# Fitting a Helical Minibinder to a SnoaL-like Domain

This site on a SnoaL-like domain-containing protein from Actinomycetes posed a problem of mixed chemistry. A binder had to cover aromatic and aliphatic side chains while accommodating the polar groups between them, which are costly to bury without hydrogen-bond partners. All structures and outcomes here were predictions from modeled interfaces, not measurements.

Target sequence: MSDEITLPEIQEFIAGFWYHYDEGHFDEVGARIGEEMHYLSRSQSGNCPFEHLLAAELHDGAETLAWLIEHRNENPYPCRHHATNVFRLSVDGDSVHVRFYLYVNQITNHVPFGVSSGVVDVGIRRAGDGLVFTSMTVTLDADDSIPFAQHAAEAASASTQPA

Starting 85-residue minibinder: MDYKKYLFMLYSVLSYLAQNSGGDEEFQKLHEEVIEAVEKNMEKLDKGEKSEEEVLEELKKESKEAVKFFEREMGIEGVYENLNR

A model of the two together, with the target as the first chain:
Amino acid sequence: MSDEITLPEIQEFIAGFWYHYDEGHFDEVGARIGEEMHYLSRSQSGNCPFEHLLAAELHDGAETLAWLIEHRNENPYPCRHHATNVFRLSVDGDSVHVRFYLYVNQITNHVPFGVSSGVVDVGIRRAGDGLVFTSMTVTLDADDSIPFAQHAAEAASASTQPA
Amino acid sequence: MDYKKYLFMLYSVLSYLAQNSGGDEEFQKLHEEVIEAVEKNMEKLDKGEKSEEEVLEELKKESKEAVKFFEREMGIEGVYENLNR
């Protein structure tokens, strides 16, 4: 019926990617990145105080891998990237677009604590016997928060604008 | 050491303290001072008004008290000094 990339395949692929990134298994990380790759990481505003740590835009797999290696090595602490709420957004031929939540904890001086969260959109396609990323957009929750009631009021106001 | 590794340490320190000492008035003042220092130095780096080395030295100077606060809260020593090696 379909040669589509299944959700179990996607979940295992994403979990393996973050595990190998966290552990510094960069050959395994690189094996999951397509030669054609659009990588984007930023805060939602693009201008949080720590934007220099998290911001990148890269347009091929080799540059993406190099940045990820450097970025992981710039963090001196053990960390864990947790991908949750993984679901398919669309299917386009042999490609699938997927969204998930990202939560990152870190261990500093024997204490684990949360350091980051965000939303990740990825493009995934088959390549040989496995899967590769063709895109990854990481939007990190690094801006000042506003209360949800305020957020909801602003969203409702914008949606009631005349057509 | 480059400024990005130091910036990672500051981010980690502030993240921990926000979760464990966020209601402490001393922390709130130090957090604001460090955020202002980071914003100012990143802007000057982007404009070419400071080198990466100058940014690193200014960040060390402007964040020293926050790192010492972290060391007291954790009951540890030398986080600031060890990172600078």

The binder's first helix ran across target Phe50, Leu53, Phe113 and Val115. Its second met target Pro49, Phe50 and His52, and its third reached target Val111. Below, residues belong to the binder unless assigned to the target, and the baseline is the best design so far.

## Design 1

Tyr3Gln, Asp46Thr and Ile76Asn came first. Tyr3 had grazed target His52, Asp46 had hydrogen-bonded to it, and loop residue Ile76 had rested against target Asn109.

The calculation strongly disfavored this design. Positions 3 and 46 lost steady contact, and Asn76 only brushed its partner. These losses probably outweighed the packing gained elsewhere.

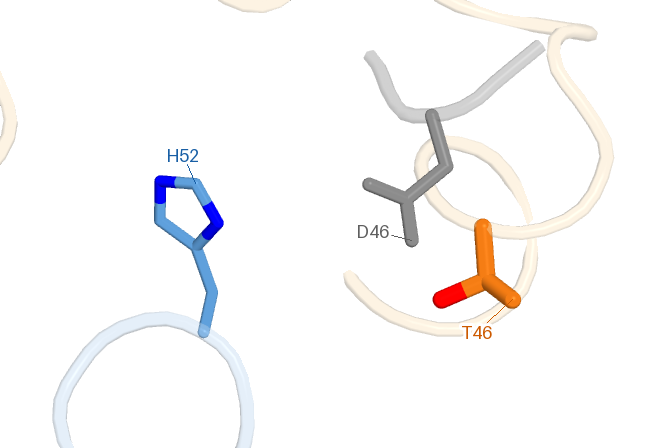
Asp46Thr beside target His52, with the old side chain gray, the new one orange and the target blue. Dashes in these pictures mark polar contacts in a single prediction; some don't hold up in repeat predictions, and the text doesn't count them.

## Design 2

Lys5Arg, Met9Ile and His31Lys were also made in the starting sequence. In helix 1, Lys5 had lightly touched target Asn73 and Glu74, and Met9 target Tyr77. His31, in helix 2, had no steady partner.

The result was a predicted gain, and all three mutations entered the baseline. Ile9 packed against target Pro76, while the Met74 backbone gained a hydrogen bond to target Asn109. Either might have helped, although no mutation was tested alone.

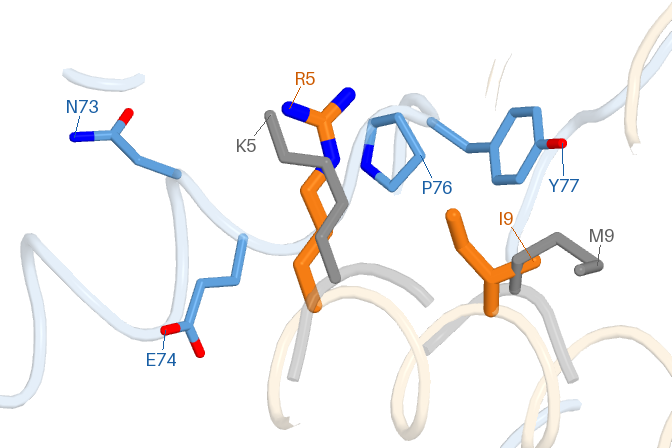
Lys5Arg and Met9Ile near target Asn73, Glu74, Pro76 and Tyr77.

## Design 3

Phe8Arg, Tyr11Leu and Tyr16Leu replaced rings along helix 1. Phe8 had nestled among target Leu53, His71, Glu74 and Asn75. Tyr11 had covered target Phe50 and Leu53 and hydrogen-bonded to the target Val115 backbone, while Tyr16 had met target Phe113.

By the model, this design was much less likely to bind. It could not be placed reliably, perhaps because so much aromatic surface had gone.

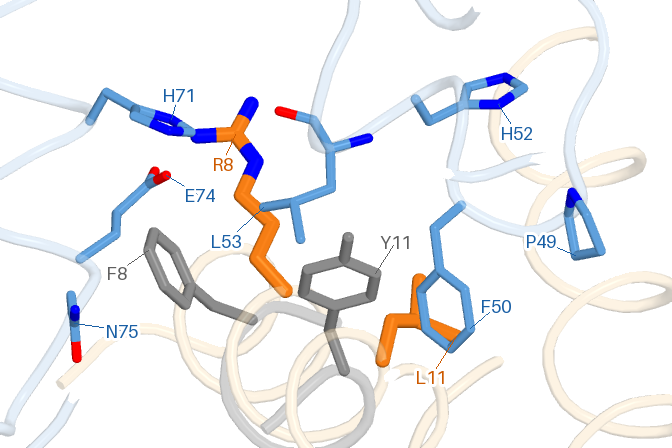
Phe8Arg and Tyr11Leu laid onto the baseline pose, near target Phe50, Leu53, His71 and Glu74.

## Design 4

Tyr3Phe, Leu10Ile and Leu45Ala followed. Leu10 had leaned on target Phe50, whereas Tyr3 and Leu45 had skimmed target His52.

The predicted loss was large. Phe3 and Ile10 kept their predecessors' contacts, but Ala45 made none, Leu7 left target Phe50, and Ile9 left target Pro76. These indirect changes suggested that helix 1 had shifted.

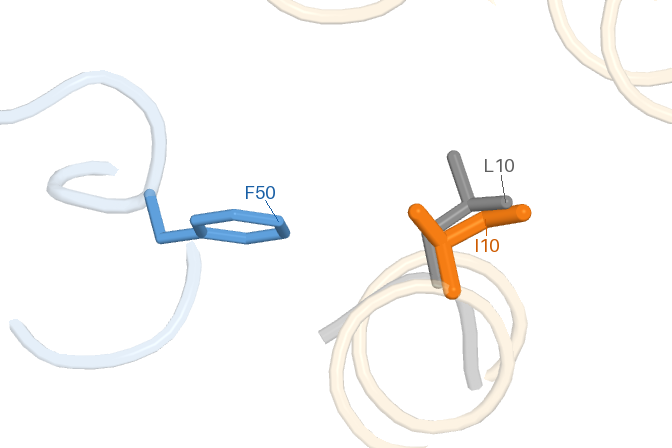
Leu10Ile beside target Phe50.

## Design 5

Phe8Asn replaced the ring lying against target Leu53, His71, Glu74 and Asn75. In helix 2, Glu39Ala and Leu45Arg altered a contact with target Pro49 and a faint one with target His52, respectively.

The mutations were predicted to destabilize the complex. Ala39 kept its contact and Arg45 packed against target His52, but Asn8 fell short of target His71. A small amide probably filled that space less well than a ring.

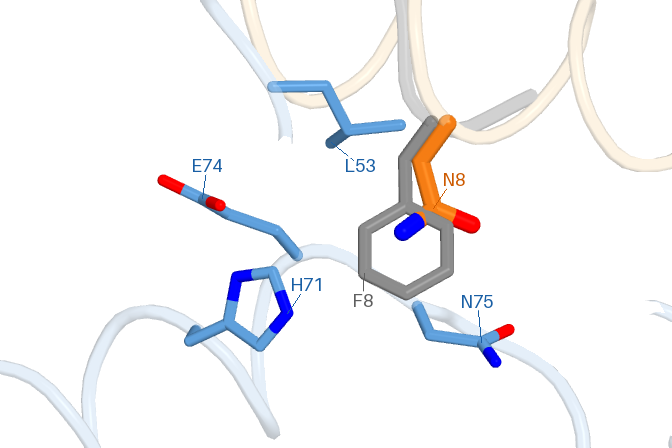
Phe8Asn among target Leu53, His71, Glu74 and Asn75.

## Design 6

Tyr11His, Val38Lys and Met74Phe spanned three helices. Tyr11 had engaged target Phe50, Leu53 and Val115; Val38, target Pro49 and Phe50; and Met74, target Thr108, Asn109 and Val111.

This combination was heavily disfavored by the calculation, which found no dependable binding arrangement. Placing charged Lys38 against a nonpolar patch was one possible cause.

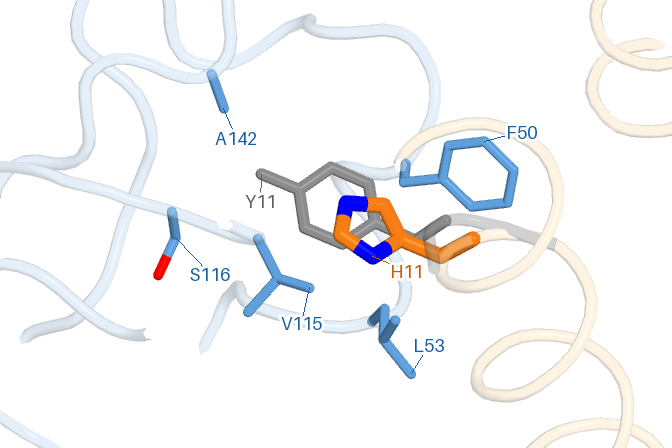
Tyr11His with target Phe50, Leu53 and Val115.

## Design 7

Tyr3Ser, Lys4Leu and Ile9Leu altered the start of helix 1. Tyr3 had brushed target His52, Lys4 had lain against target Glu74, and Ile9 against target Pro76.

A large predicted loss followed. Leu4 contacted target Leu53 and Glu74, but Ser3 had no steady partner and Leu9 merely grazed target Tyr77. Removing a positive charge beside a glutamate may have compounded the lost packing.

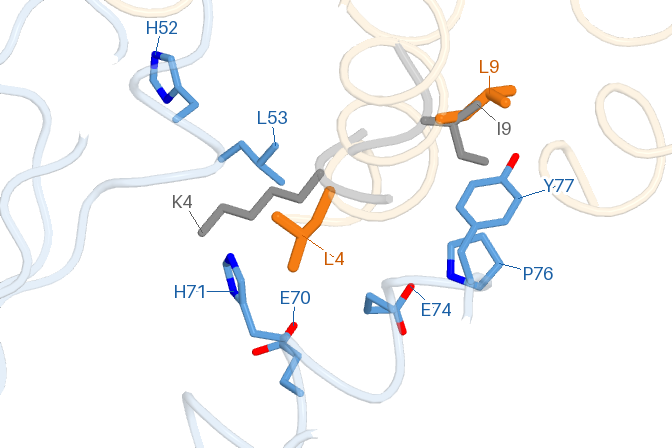
Lys4Leu and Ile9Leu near target Leu53, Glu74, Pro76 and Tyr77.

## Design 8

Leu7Trp, Gln19Phe and Leu45Tyr introduced aromatic rings. Leu7 had sat against target Phe50 and Leu53, Gln19 had hydrogen-bonded to the target Gly114 backbone, and Leu45 had skimmed target His52.

The model judged binding far less likely and gave no trustworthy placement. Trp7 may have been too bulky, and the Phe19 side chain could not supply the hydrogen bond.

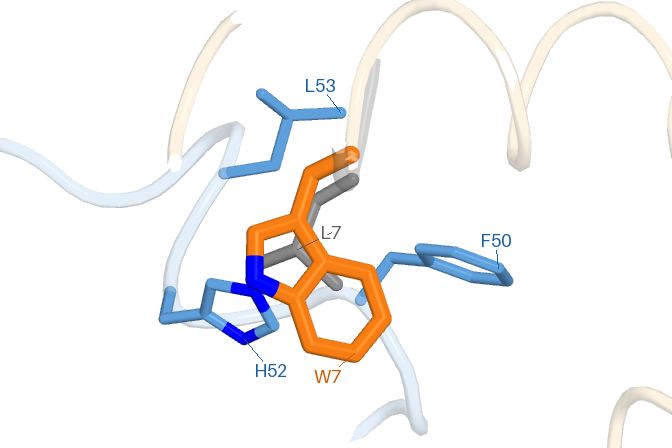
Leu7Trp beside target Phe50, His52 and Leu53.

## Design 9

Leu7Ile reshaped the side chain bridging target Phe50 and Leu53. With it came Glu39Arg, at a contact with target Pro49, and Phe70Tyr, at a marginal one with target Thr108.

The calculation disfavored the set. Positions 39 and 70 kept their contacts, but Ile7 lost target Leu53, and Leu10 and Val38 lost target Phe50. Branching nearer the backbone at position 7 may have disturbed this cluster.

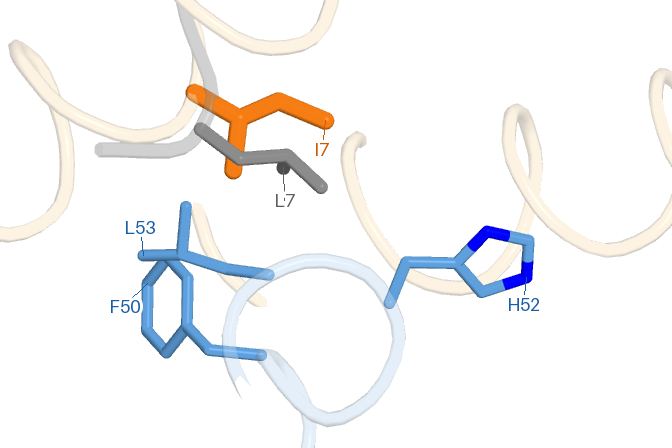
Leu7Ile with target Phe50, His52 and Leu53.

## Design 10

Tyr11Arg, Ser12Gly and Arg85Gln were combined next. Tyr11 had covered target Phe50 and Leu53 and bonded to the target Val115 backbone. Ser12 had hydrogen-bonded to target Gln106, while terminal Arg85 had no steady partner.

The mutations were predicted to stabilize the complex, and this design became the baseline. Both hydrogen bonds disappeared, but Arg11 packed against target Leu53 and Val115, and Ser15 gained target Phe113. Arginine's aliphatic stem and glycine's small size may together have allowed a closer fit.

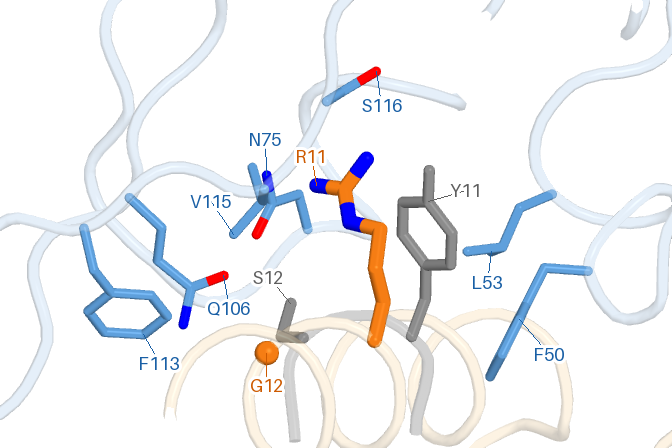
Tyr11Arg and Ser12Gly near target Leu53, Gln106, Phe113 and Val115.

## Design 11

Arg11His, Leu14Ala and Tyr16Ile shortened side chains in helix 1. Arg11 had touched target Leu53 and Val115; Leu14, target Phe50; and Tyr16, target Phe113.

Binding became much less likely, by the model. His11 and Ile16 each added a partner, but Ala14 no longer reached target Phe50, and Arg5, Ile9 and Met74 also lost packing. The gap at position 14 plausibly contributed.

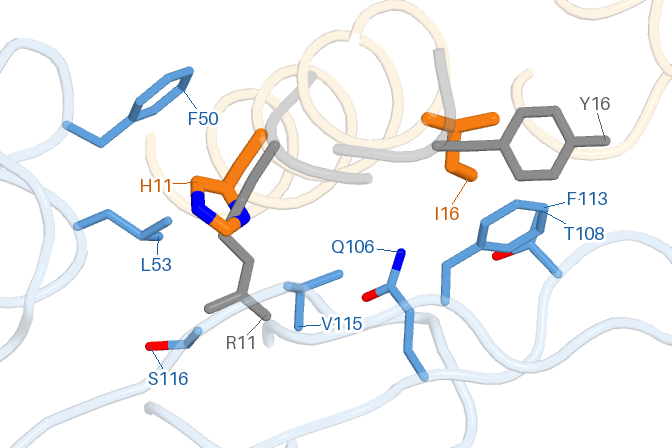
Arg11His and Tyr16Ile with target Phe50, Leu53, Thr108, Phe113 and Val115.

## Design 12

Ser15Glu, Tyr16Val and Leu83Thr were made together. Ser15 had fitted against target Phe113 and Val115, and Tyr16 against target Phe113. Leu83, in helix 4, had no lasting contact.

The calculation predicted a large loss. Val16 retained its partner, but Glu15 only grazed the target and Met74 left target Thr108. A longer, charged side chain probably suited serine's snug position poorly.

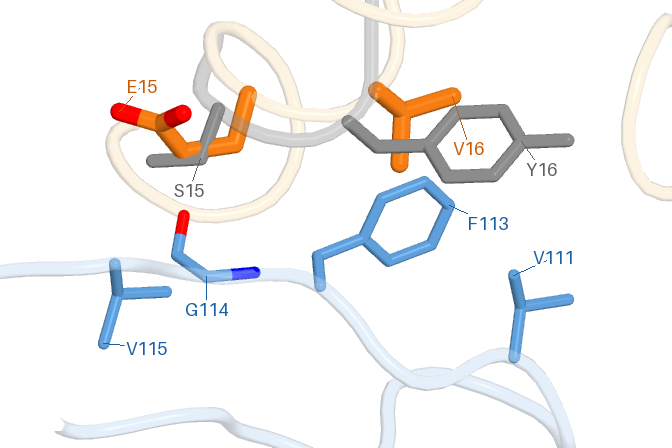
Ser15Glu and Tyr16Val near target Val111, Phe113, Gly114 and Val115.

## Design 13

Leu7Val, Ile9Val and Ser15Arg changed side-chain lengths. Leu7 had contacted target Phe50 and Leu53; Ile9, in this baseline, target Tyr77; and Ser15, target Phe113 and Val115.

Together they were predicted to destabilize the complex greatly. Val7 kept its partners, but Val9 made only glancing contacts. Arg15 hydrogen-bonded to the target Val115 backbone yet lost target Phe113, and Arg11 lost target Val115, suggesting crowding.

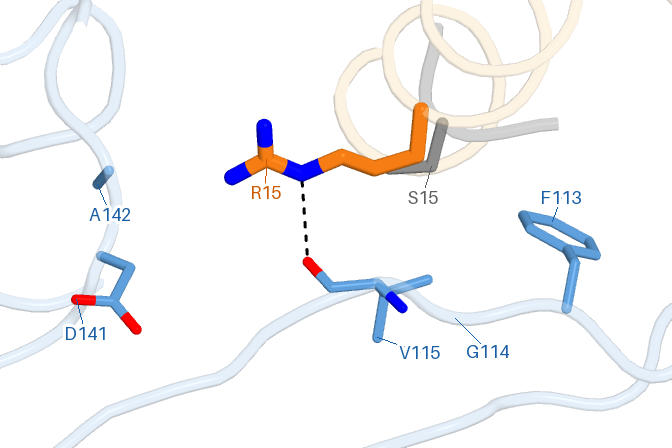
Ser15Arg beside target Phe113, Gly114 and Val115.

## Design 14

Arg11Glu reversed a charge beside target Leu53 and Val115. Met42Arg and Leu45Gln replaced residues that had, respectively, pressed against and brushed target His52.

Predicted binding was essentially unchanged, and the baseline was retained. Arg42 hydrogen-bonded to target Asn47 and the backbone of target Cys48 and Pro49, while Gln45 packed against target His52. These additions may have offset Glu11's lost contact with target Val115 and Arg5's lost hydrogen bond to target Asn73.

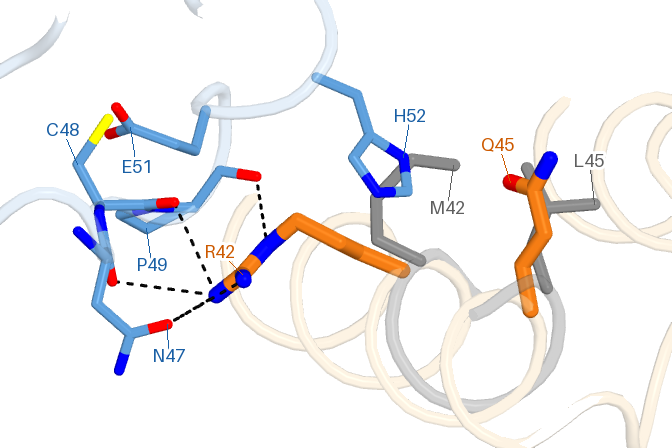
Met42Arg and Leu45Gln with target Asn47, Cys48, Pro49 and His52.

## Design 15

Tyr3Ser, Lys4Val and Tyr16Phe changed residues that had rested against target His52, Glu74 and Phe113, respectively.

The design was strongly disfavored by the calculation. Its position on the target was too uncertain for contacts to explain why.

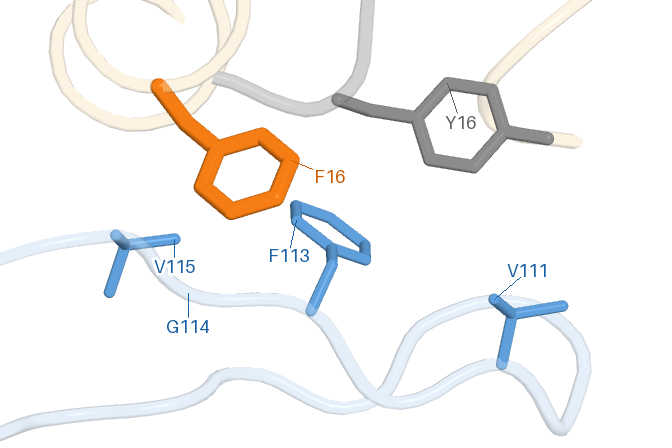
Tyr16Phe laid onto the baseline pose, near target Val111, Phe113, Gly114 and Val115.

## What the predictions favored

Design 10 was the best overall, a large predicted gain over the start. It carried Lys5Arg, Met9Ile, Tyr11Arg, Ser12Gly, His31Lys and Arg85Gln.

Final sequence: MDYKRYLFILRGVLSYLAQNSGGDEEFQKLKEEVIEAVEKNMEKLDKGEKSEEEVLEELKKESKEAVKFFEREMGIEGVYENLNQ

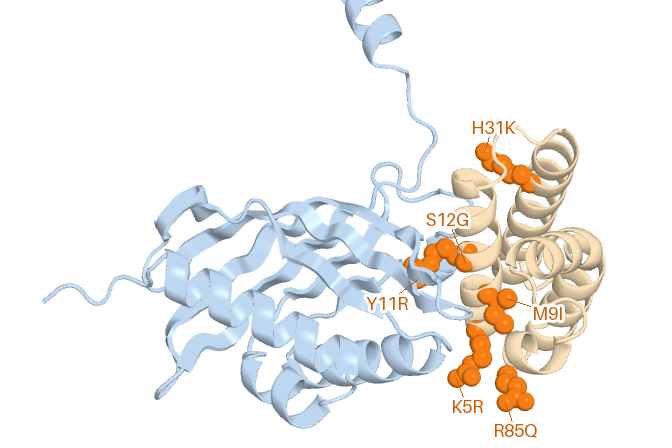
The final complex, with the target pale blue, the binder pale orange and the mutated side chains as orange spheres.

Because mutations came in groups, preferences at single positions remained inferences. The predictions favored a nonpolar face over target Pro49, Phe50 and Leu53, built from Leu7, Leu10, Leu14, Ile35 and Val38, with an aromatic ring at position 8 and isoleucine at 9. Near target Phe113 and Val115, they favored small residues at 12 and 15 beside Tyr16. Position 11 did not require a ring, and arginine served.

Around this core, the favored design kept hydrogen bonds from Arg5, Gln19 and Asp46, with Tyr3 and Met42 against target His52, Lys4 beside target Glu74, and nonpolar Met74 and Ile76 around target Asn109. The predictions argued against enlarging Ser15, reshaping Leu7, making position 8 polar, or replacing Tyr3, Lys4 or Tyr16.